Shaping a minibinder against a PTS sugar transporter subunit IIA

A histidine on a strand of the target lies amid hydrophobic side chains, with loops and charged residues around them. This site belongs to PTS sugar transporter subunit IIA from a Gammaproteobacteria bacterium, and the binder is a helical protein of 63 residues. All structures and binding outcomes here come from computer prediction, with no experimental measurement.

Target sequence: MDVAKLLKPDSVHCGLSARSKKHALELLSQALAASSEAANAEEILEGLIQRERLGCTGLGRSVAMPHTRLSGLDQSIGAFLRLDDAVDFDSVDGAPVDLLFGLLVPEDCDDDQIREVRELIERLGDSALQQQLHQAEEPAQLYELLTESLTIIHKTSRA

Starting binder: SDAGYIKFLLVMKAAQLKVLIEALKQKIKDAEDDGDDDKKERAEERLIIAKIMYAMTLRRLAQ

This is the structural model for those sequences.
């Protein structure tokens, strides 16, 4: 899975404060709008809210993956936020969320795109990665962690 | 298409259930450490249900 296809360095943010789940979705919609010409932040926010009403996008362990379908996309577009304080997100395990990976999803998802999302979700669910994401001090470190290939790192550090 | 999006939603559901299963396993361990038999029993019951739902979701994805 190449997360760099979904994220740009300036789509990754930290040091944000959100008062609520809705406020966190507002911040995320702004980050996603900056990465897409297909919709403005208000359209994205409405889509995120309507999707959340159908069932929470909290993945557990302080992570959520809010998303919405958008016409005109060839592939998913992402943004990542780390909040200074976790907010209640109705997550499946009851944990509050401070790590948000937002996605704009194509209306026509093929099997490759579905596989990519599954792999992203599994990576975000990894507790070691989550710990590293919480310890990072700058957006560039978050971007590197999110786009890092575990295989490449292991090869270059071989003893 | 609606079929592709339905698969996307099922992928999300399977992932949520997989994480819920791991969280419930940890809750069971924590309840054992605390000596809280009621919390442990409730988490064990939820774990069985979550595993069944996970298996059913994977079956739907395999179609």
């Amino acid at each position: 899975m190449d997360v760099a296809k979904l994220l740009k360095p300036d789509s990754v943010h930290c040091g944000l404060s959100a008062r609520s789940k809705k406020h966190a979705l507002e911040l995320l919609s702004q980050a996603l709008a900056a990465s897409s010409e297909a919709a403005n932040a208000e359209e994205i926010l409405e889509g995120l809210i309507q999707r959340e009403r159908l069932g929470c996008t909290g993945l557990g362990r302080s992570v959520a993956m809010p998303h919405t379908r958008l016409s005109g996309l060839d592939q998913s577009i992402g943004a990542f936020l780390r909040l200074d304080d976790a907010v209640d997100f109705d997550s499946v395990d009851g944990a509050p969320v401070d790590l948000l990976f937002g996605l704009l999803v194509p209306e026509d998802c093929d099997d490759d795109q579905i596989r990519e999302v599954r792999e992203l979700i599994e990576r975000l669910g990894d507790s070691a990665l989550q710990q590293q994401l919480h310890q990072a001090e700058e957006p560039a470190q978050l971007y590197e962690l999110l786009t890092e290939s575990l295989t490449i790192i292991h090869k270059t550090s071989r003893a | 298409s609606d079929a592709g999006y339905i698969k996307f939603l099922l992928v999300m559901k399977a992932a949520q259930l997989k994480v819920l299963i791991e969280a419930l396993k940890q809750k069971i361990k924590d309840a054992e450490d605390d000596g809280d038999d009621d919390k442990k029993e409730r988490a064990e019951e939820r774990l069985i249900i979550a595993k069944i739902m996970y298996a059913m979701t994977l079956r739907r994805l395999a179609q």

The binder's first helix lies across that histidine, the target's His67. Each variant is compared with the parent, the best design up to that point, and its replacements are kept only if it improves on that parent.

What happens with Ser1Pro, at the binder's tip, where serine makes backbone hydrogen bonds with target Glu107 and Asp108? Affinity is expected to stay about the same. Proline holds no steady contact, which suggests that these bonds at a loose chain end contribute little.

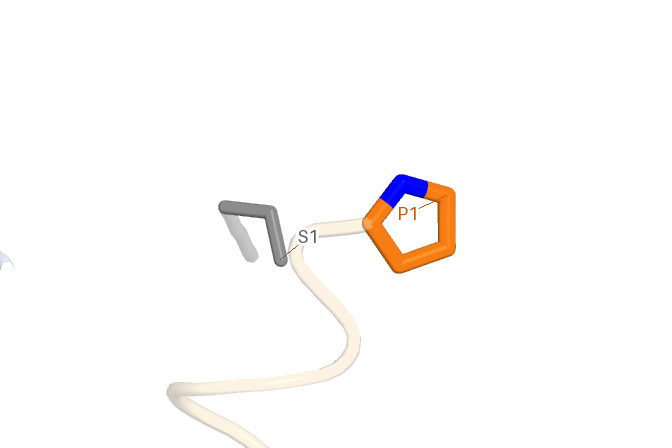
Ser1Pro, with the old binder overlaid on the new pose and no target residue near enough to draw; close-ups show old side chains in gray, new ones in orange and target residues in blue. Each close-up shows one of several predicted models, with close polar atoms joined by dashes; the text goes by what most predictions agree on, which may be fewer bonds.

How does Ser1Tyr fare, putting a ring in place of the same hydrogen-bonding serine? Again, little change in affinity is predicted. Tyrosine rests against target Leu54, and binder Ala23 picks up target Arg61, but these contacts bring no clear gain. Ser1 stays.

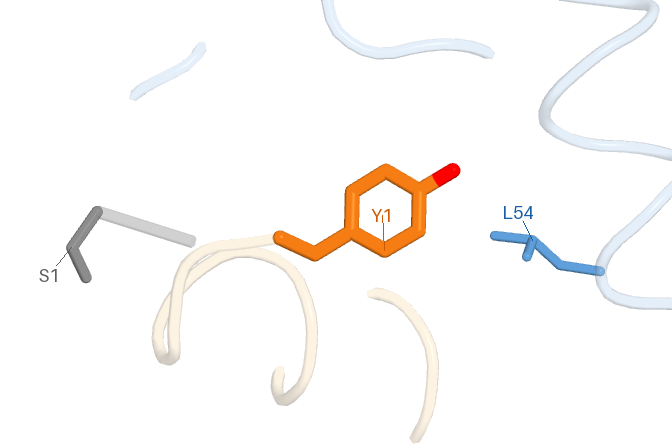
Ser1Tyr beside target Leu54, with the old binder overlaid on the new pose.

What follows from Gly4Ser, early in the first helix, where glycine only grazes target Cys109 and Ile114? The replacement is expected to enhance affinity, and this variant becomes the parent. Ser4 hydrogen-bonds to the backbone of target Glu107 and Cys109. Its small hydroxyl probably suits a tight spot where the target's loop offers polar backbone groups.

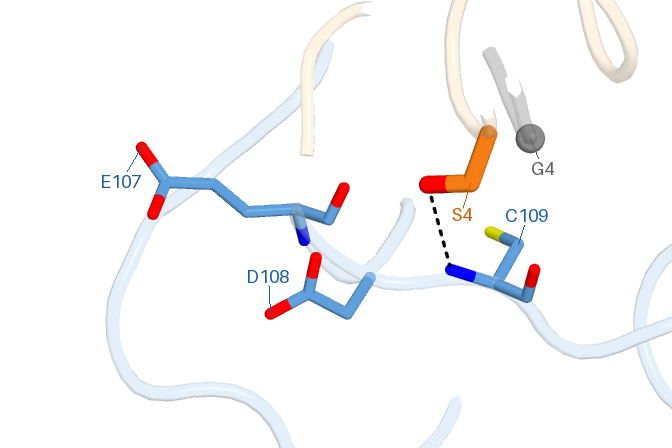
Gly4Ser with target Glu107, Asp108 and Cys109.

What is the effect of Asp2Asn, at a binder aspartate that forms a salt bridge with target Arg69? Predicted affinity is essentially unchanged. The neutral amide only brushes Arg69, and binder Ser1 and Ser4 lose their bonds to target Glu107. Neither the charge pair nor those bonds seem essential, though the parent keeps Asp2.

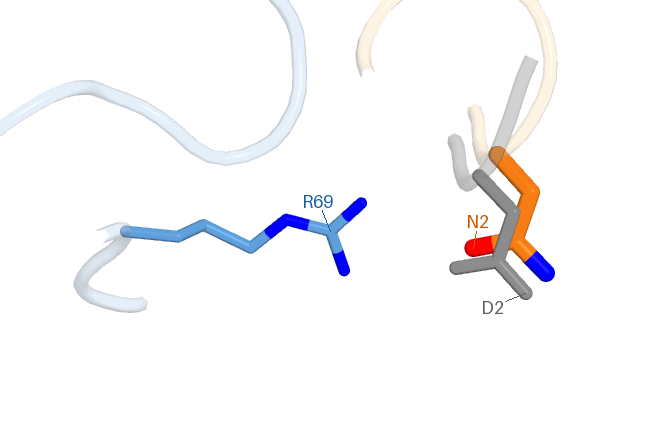
Asp2Asn with target Arg69.

Farther along the helix, binder Val19 sits against target Leu59 and Gly125, so what does Val19Ile do? It is expected to reduce affinity. Isoleucine keeps only Leu59, while binder Ser4 and Arg46 lose hydrogen bonds to target Glu107 and Asp93, respectively. In this parent, the extra carbon may disturb how the helix settles.

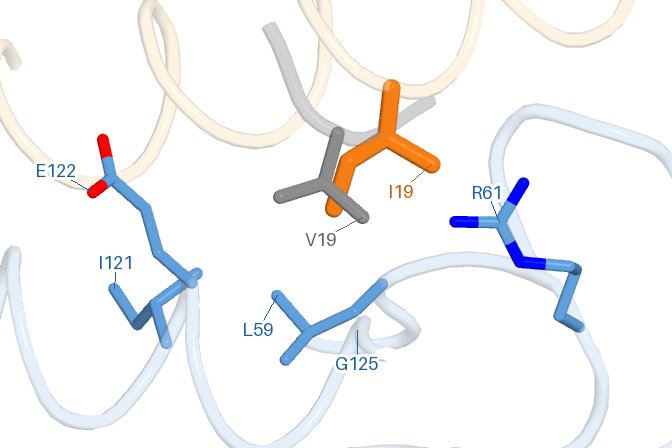
Val19Ile with target Leu59, Arg61, Ile121, Glu122 and Gly125.

How do Leu20Tyr and Lys27Gln work together, given that the leucine touches target Val92 and Asp93 and the lysine hydrogen-bonds to the Asp93 backbone? Together they are expected to reduce affinity. Tyrosine retains Val92, glutamine has no lasting partner, and binder Arg46 also loses its bond to Asp93. A looser hold on this target loop is a plausible cause, but neither replacement can be singled out.

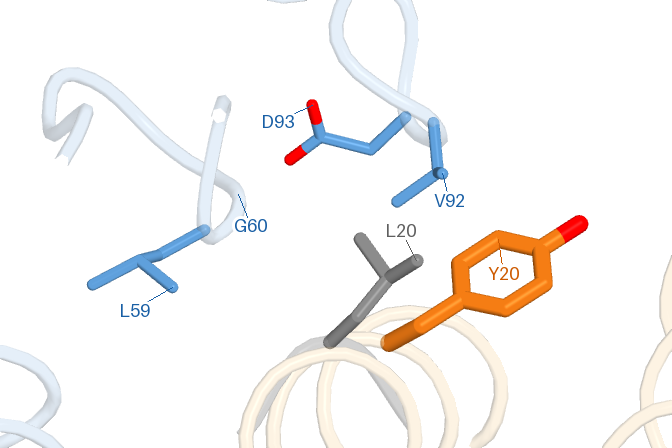
Leu20Tyr with target Leu59, Gly60, Val92 and Asp93.

What comes of Phe8Val, where the binder's ring lies among target His67, Val105, Ile114 and Val117? The variant is predicted to bind about as well as the parent, which stays in place. Valine touches those residues only lightly, and binder Lys7 loses its salt bridge to target Asp111. New contacts, including binder Met12 with target Leu59, may compensate. The pocket apparently does not require a ring.

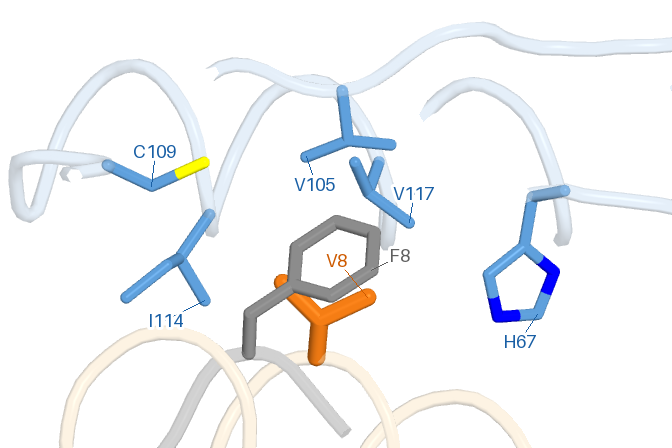
Phe8Val with target His67, Val105, Cys109, Ile114 and Val117.

Binder Gln16 hydrogen-bonds to the backbone of target Cys56 and Gly58 and leans on Leu59, so where does Gln16Glu lead? A reduction in affinity is expected. Glutamate touches target Leu59 and Ile121 but makes neither bond, and binder Ser4 loses its bond to target Cys109. Glutamine's amide can donate hydrogen bonds to backbone carbonyls, whereas a charged carboxylate cannot, which probably explains the result.

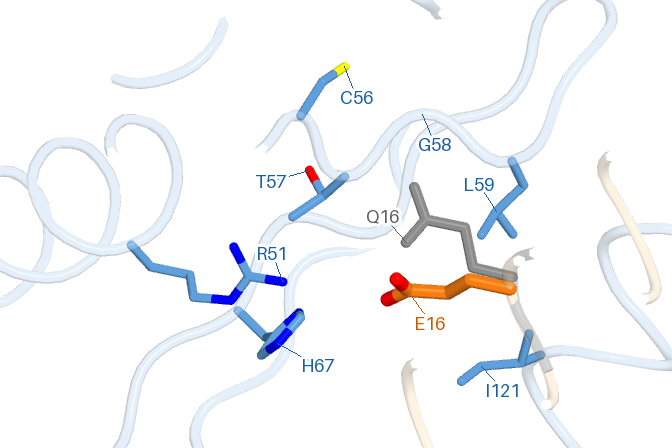
Gln16Glu with target Arg51, Cys56, Thr57, Gly58, Leu59, His67 and Ile121.

What about Arg46Glu in the binder's second helix, where arginine rests on target Asp93 and hydrogen-bonds to the backbone of Val92 and Asp93? This charge reversal is expected to reduce affinity. Glutamate finds no stable contact, and binder Phe8 and Val11 slip off target Ile114. An acid probably suits this loop poorly, since it cannot replace arginine's donor groups and may be repelled by Asp93.

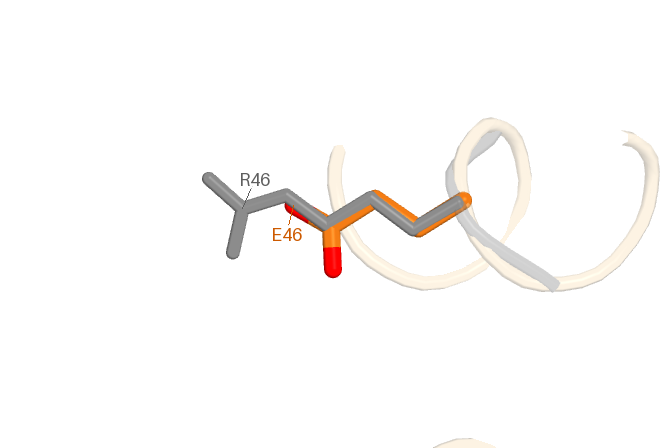
Arg46Glu, with the old binder overlaid on the new pose and no target residue near enough to draw.

How does the binder respond to Glu22Ile, at a first-helix glutamate that just skims target Arg61? Affinity is expected to hold roughly level. Isoleucine makes no persistent contact, so the position seems too peripheral for a hydrophobic side chain to help. Glu22 remains.

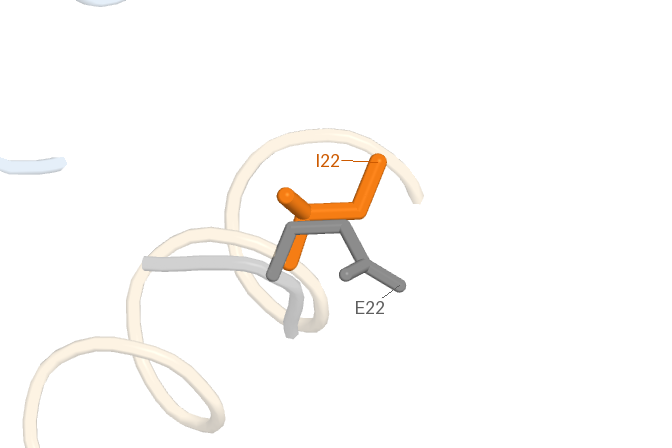
Glu22Ile, with no target residue near enough to draw.

What does Val19Leu bring to the binder position that meets target Leu59 and Gly125? Affinity is expected to fall. Leucine trades Leu59 for target Ile121 while keeping Gly125, and binder Leu20 and Arg46 lose contacts with target Asp93. As with isoleucine, added bulk in this parent may ease the binder away from that loop.

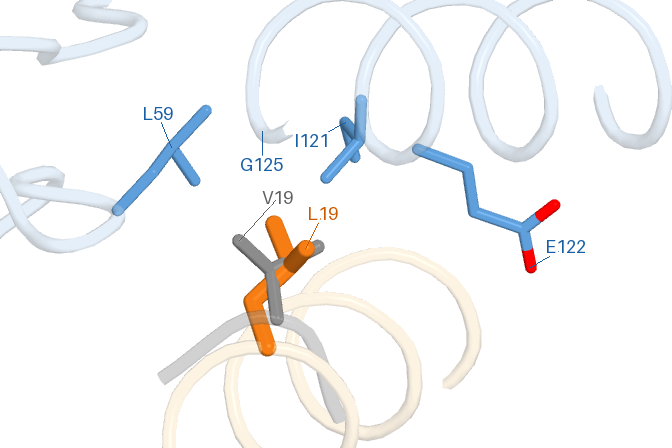
Val19Leu with target Leu59, Ile121, Glu122 and Gly125.

What results from combining Phe8Ala, in the pocket by target His67 and Val105, with Val11Ile, at a valine touching target Ile114 and Arg118? The pair is expected to reduce affinity. Ile11 keeps both of valine's partners, but Ala8 reaches only Ile114, and the binder's bonds to target Glu107 and Asp111 disappear. An underfilled pocket is a likely cause, though this variant alone cannot separate the replacements.

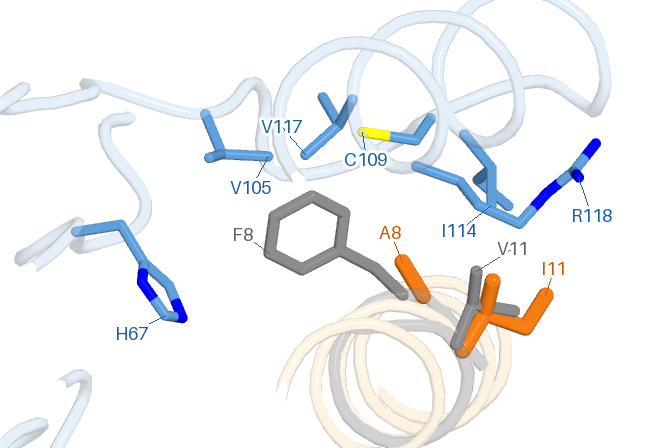
Phe8Ala and Val11Ile with target His67, Val105, Cys109, Ile114, Val117 and Arg118.

How does Phe8Ala behave by itself, removing the ring that contacts target His67, Val105, Ile114 and Val117? It too is expected to reduce affinity. The binder shifts, bringing Ala8 against target Arg118 and Ser4 into a hydrogen bond with target Asp111. This replacement is therefore enough for a predicted loss. Valine was tolerated, but a lone methyl group seems too small to seat the helix.

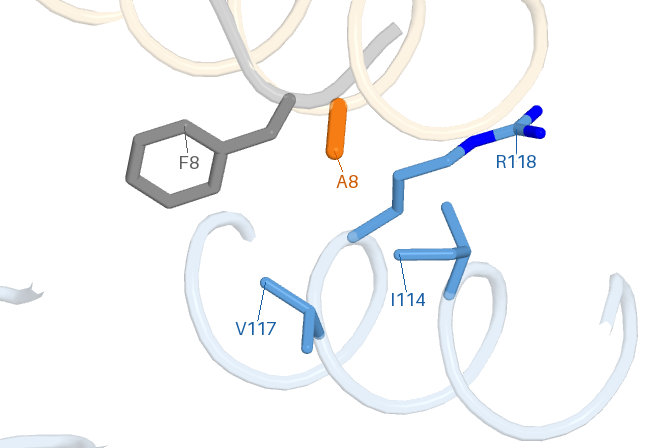
Phe8Ala with target Ile114, Val117 and Arg118, the old binder overlaid on the new pose.

What happens when Tyr5Gln, at a tyrosine lying on target Arg69, joins Met12Phe, at a methionine among target Met65, His67, Val117 and Ile121? Reduced affinity is expected. Gln5 still meets Arg69, and Phe12 gains Thr57 and Leu59 while losing Val117. The pose moves, breaking binder Asp2's salt bridge and Ser4's hydrogen bonds. A rigid ring may fit less well than flexible methionine, but losing the tyrosine could also be responsible.

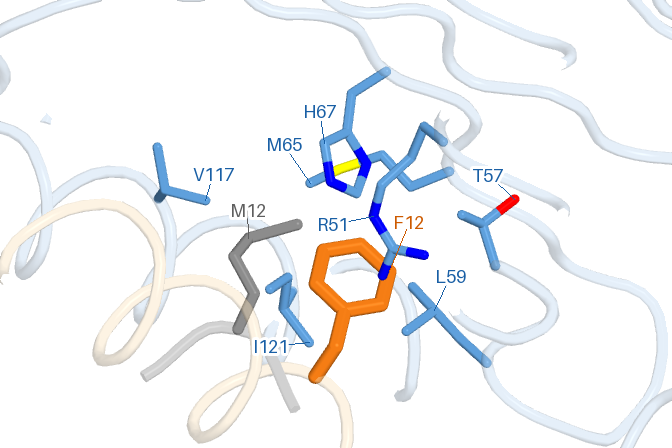
Met12Phe with target Arg51, Thr57, Leu59, Met65, His67, Val117 and Ile121.

What is the result of Ala15Tyr, in the middle of the first helix, where alanine touches target Ile121? The variant is expected to enhance affinity and takes over as the parent. Tyr15 spreads across target Leu59, Ile121 and Glu122 and hydrogen-bonds to Arg61. The ring probably covers hydrophobic surface beyond alanine's reach, outweighing the contacts that binder Met12 loses with target Val117 and Ile121.

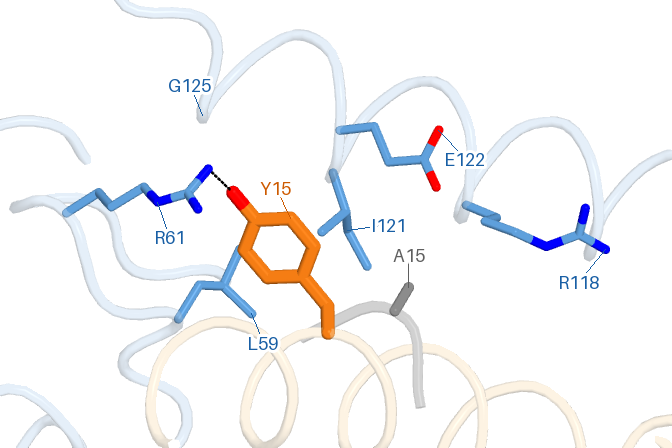
Ala15Tyr with target Leu59, Arg61, Arg118, Ile121, Glu122 and Gly125.

What does Met53Ile do in the binder's second helix, where methionine has no regular contact with the target? No appreciable change in affinity is expected. Isoleucine also stays clear of the target, which likely explains the indifference, and Met53 is retained.

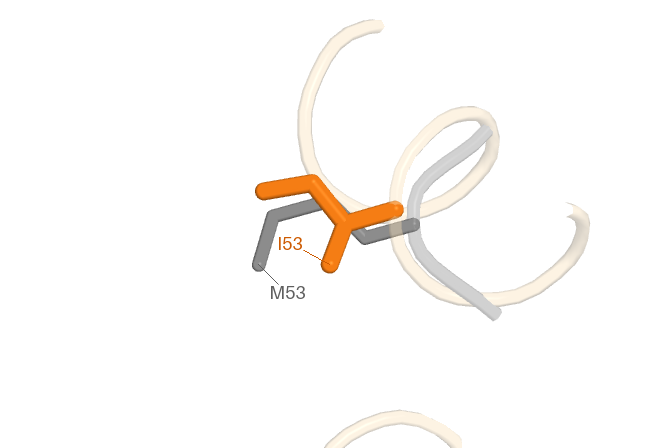
Met53Ile, with no target residue near enough to draw.

How does Phe8Ile fare with Val11Ile, now that the ring meets target His67, Leu103, Val105 and Val117 and the valine meets target Arg118? The combination is expected to enhance affinity, and both replacements enter the parent. Ile8 sits against Val105 and Val117, and Ile11 keeps Arg118. Binder Tyr5 gains target Thr68 and Val105, and Met12 regains Ile121, although Lys7's salt bridge is lost. The branched side chains may let their neighbours settle closer, but neither can be credited alone.

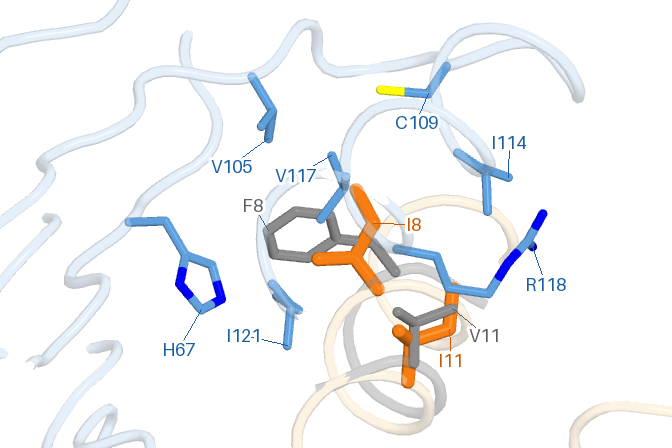
Phe8Ile and Val11Ile with target His67, Val105, Cys109, Ile114, Val117, Arg118 and Ile121.

What does Val19Ile do in this parent, where the valine now rests on target Val92? This time affinity is expected to remain much the same, so Val19 stays. Isoleucine touches both Val92 and Asp93. The position faces different neighbours than before, which may be why the extra carbon is now tolerated.

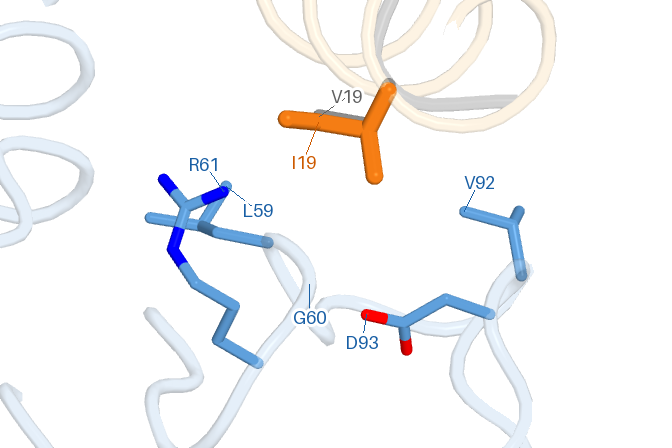
Val19Ile with target Leu59, Gly60, Arg61, Val92 and Asp93.

The best design carries Gly4Ser, Phe8Ile, Val11Ile and Ala15Tyr. It is predicted to bind far better than the starting binder, and its interface is modelled with confidence.

Final binder: SDASYIKILLIMKAYQLKVLIEALKQKIKDAEDDGDDDKKERAEERLIIAKIMYAMTLRRLAQ

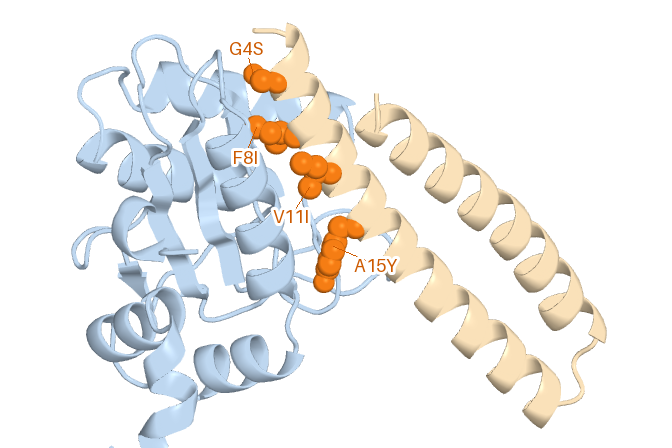
The final complex, with the target in pale blue, the binder in pale orange and side chains that differ from the start as orange spheres.

For this target, the predictions favor a helix with a hydrophobic face and well-placed polar anchors. That face has isoleucine at binder position 8 against target Val105 and Val117, paired with isoleucine at 11 against Arg118. Tyr5 covers target Thr68, Arg69 and Val105, Met12 lies over Met65 and His67, and Tyr15 spans Leu59, Ile121 and Glu122. Val19 and Leu20 meet target Val92. The favored anchors are serine at 4, bonding to the backbone of target Glu107 and Cys109, and glutamine at 16, bonding to that of Cys56 and Gly58.

The predictions argue against alanine at binder position 8 and glutamate at 16 or 46, although Arg46 is not among the final design's contacts. They also disfavor Tyr5Gln with Met12Phe, and Leu20Tyr with Lys27Gln, each judged only as a pair. Enlarging Val19 brings no predicted gain and can be costly, depending on the parent. Positions 1, 2, 22 and 53 appear tolerant of the replacements tried.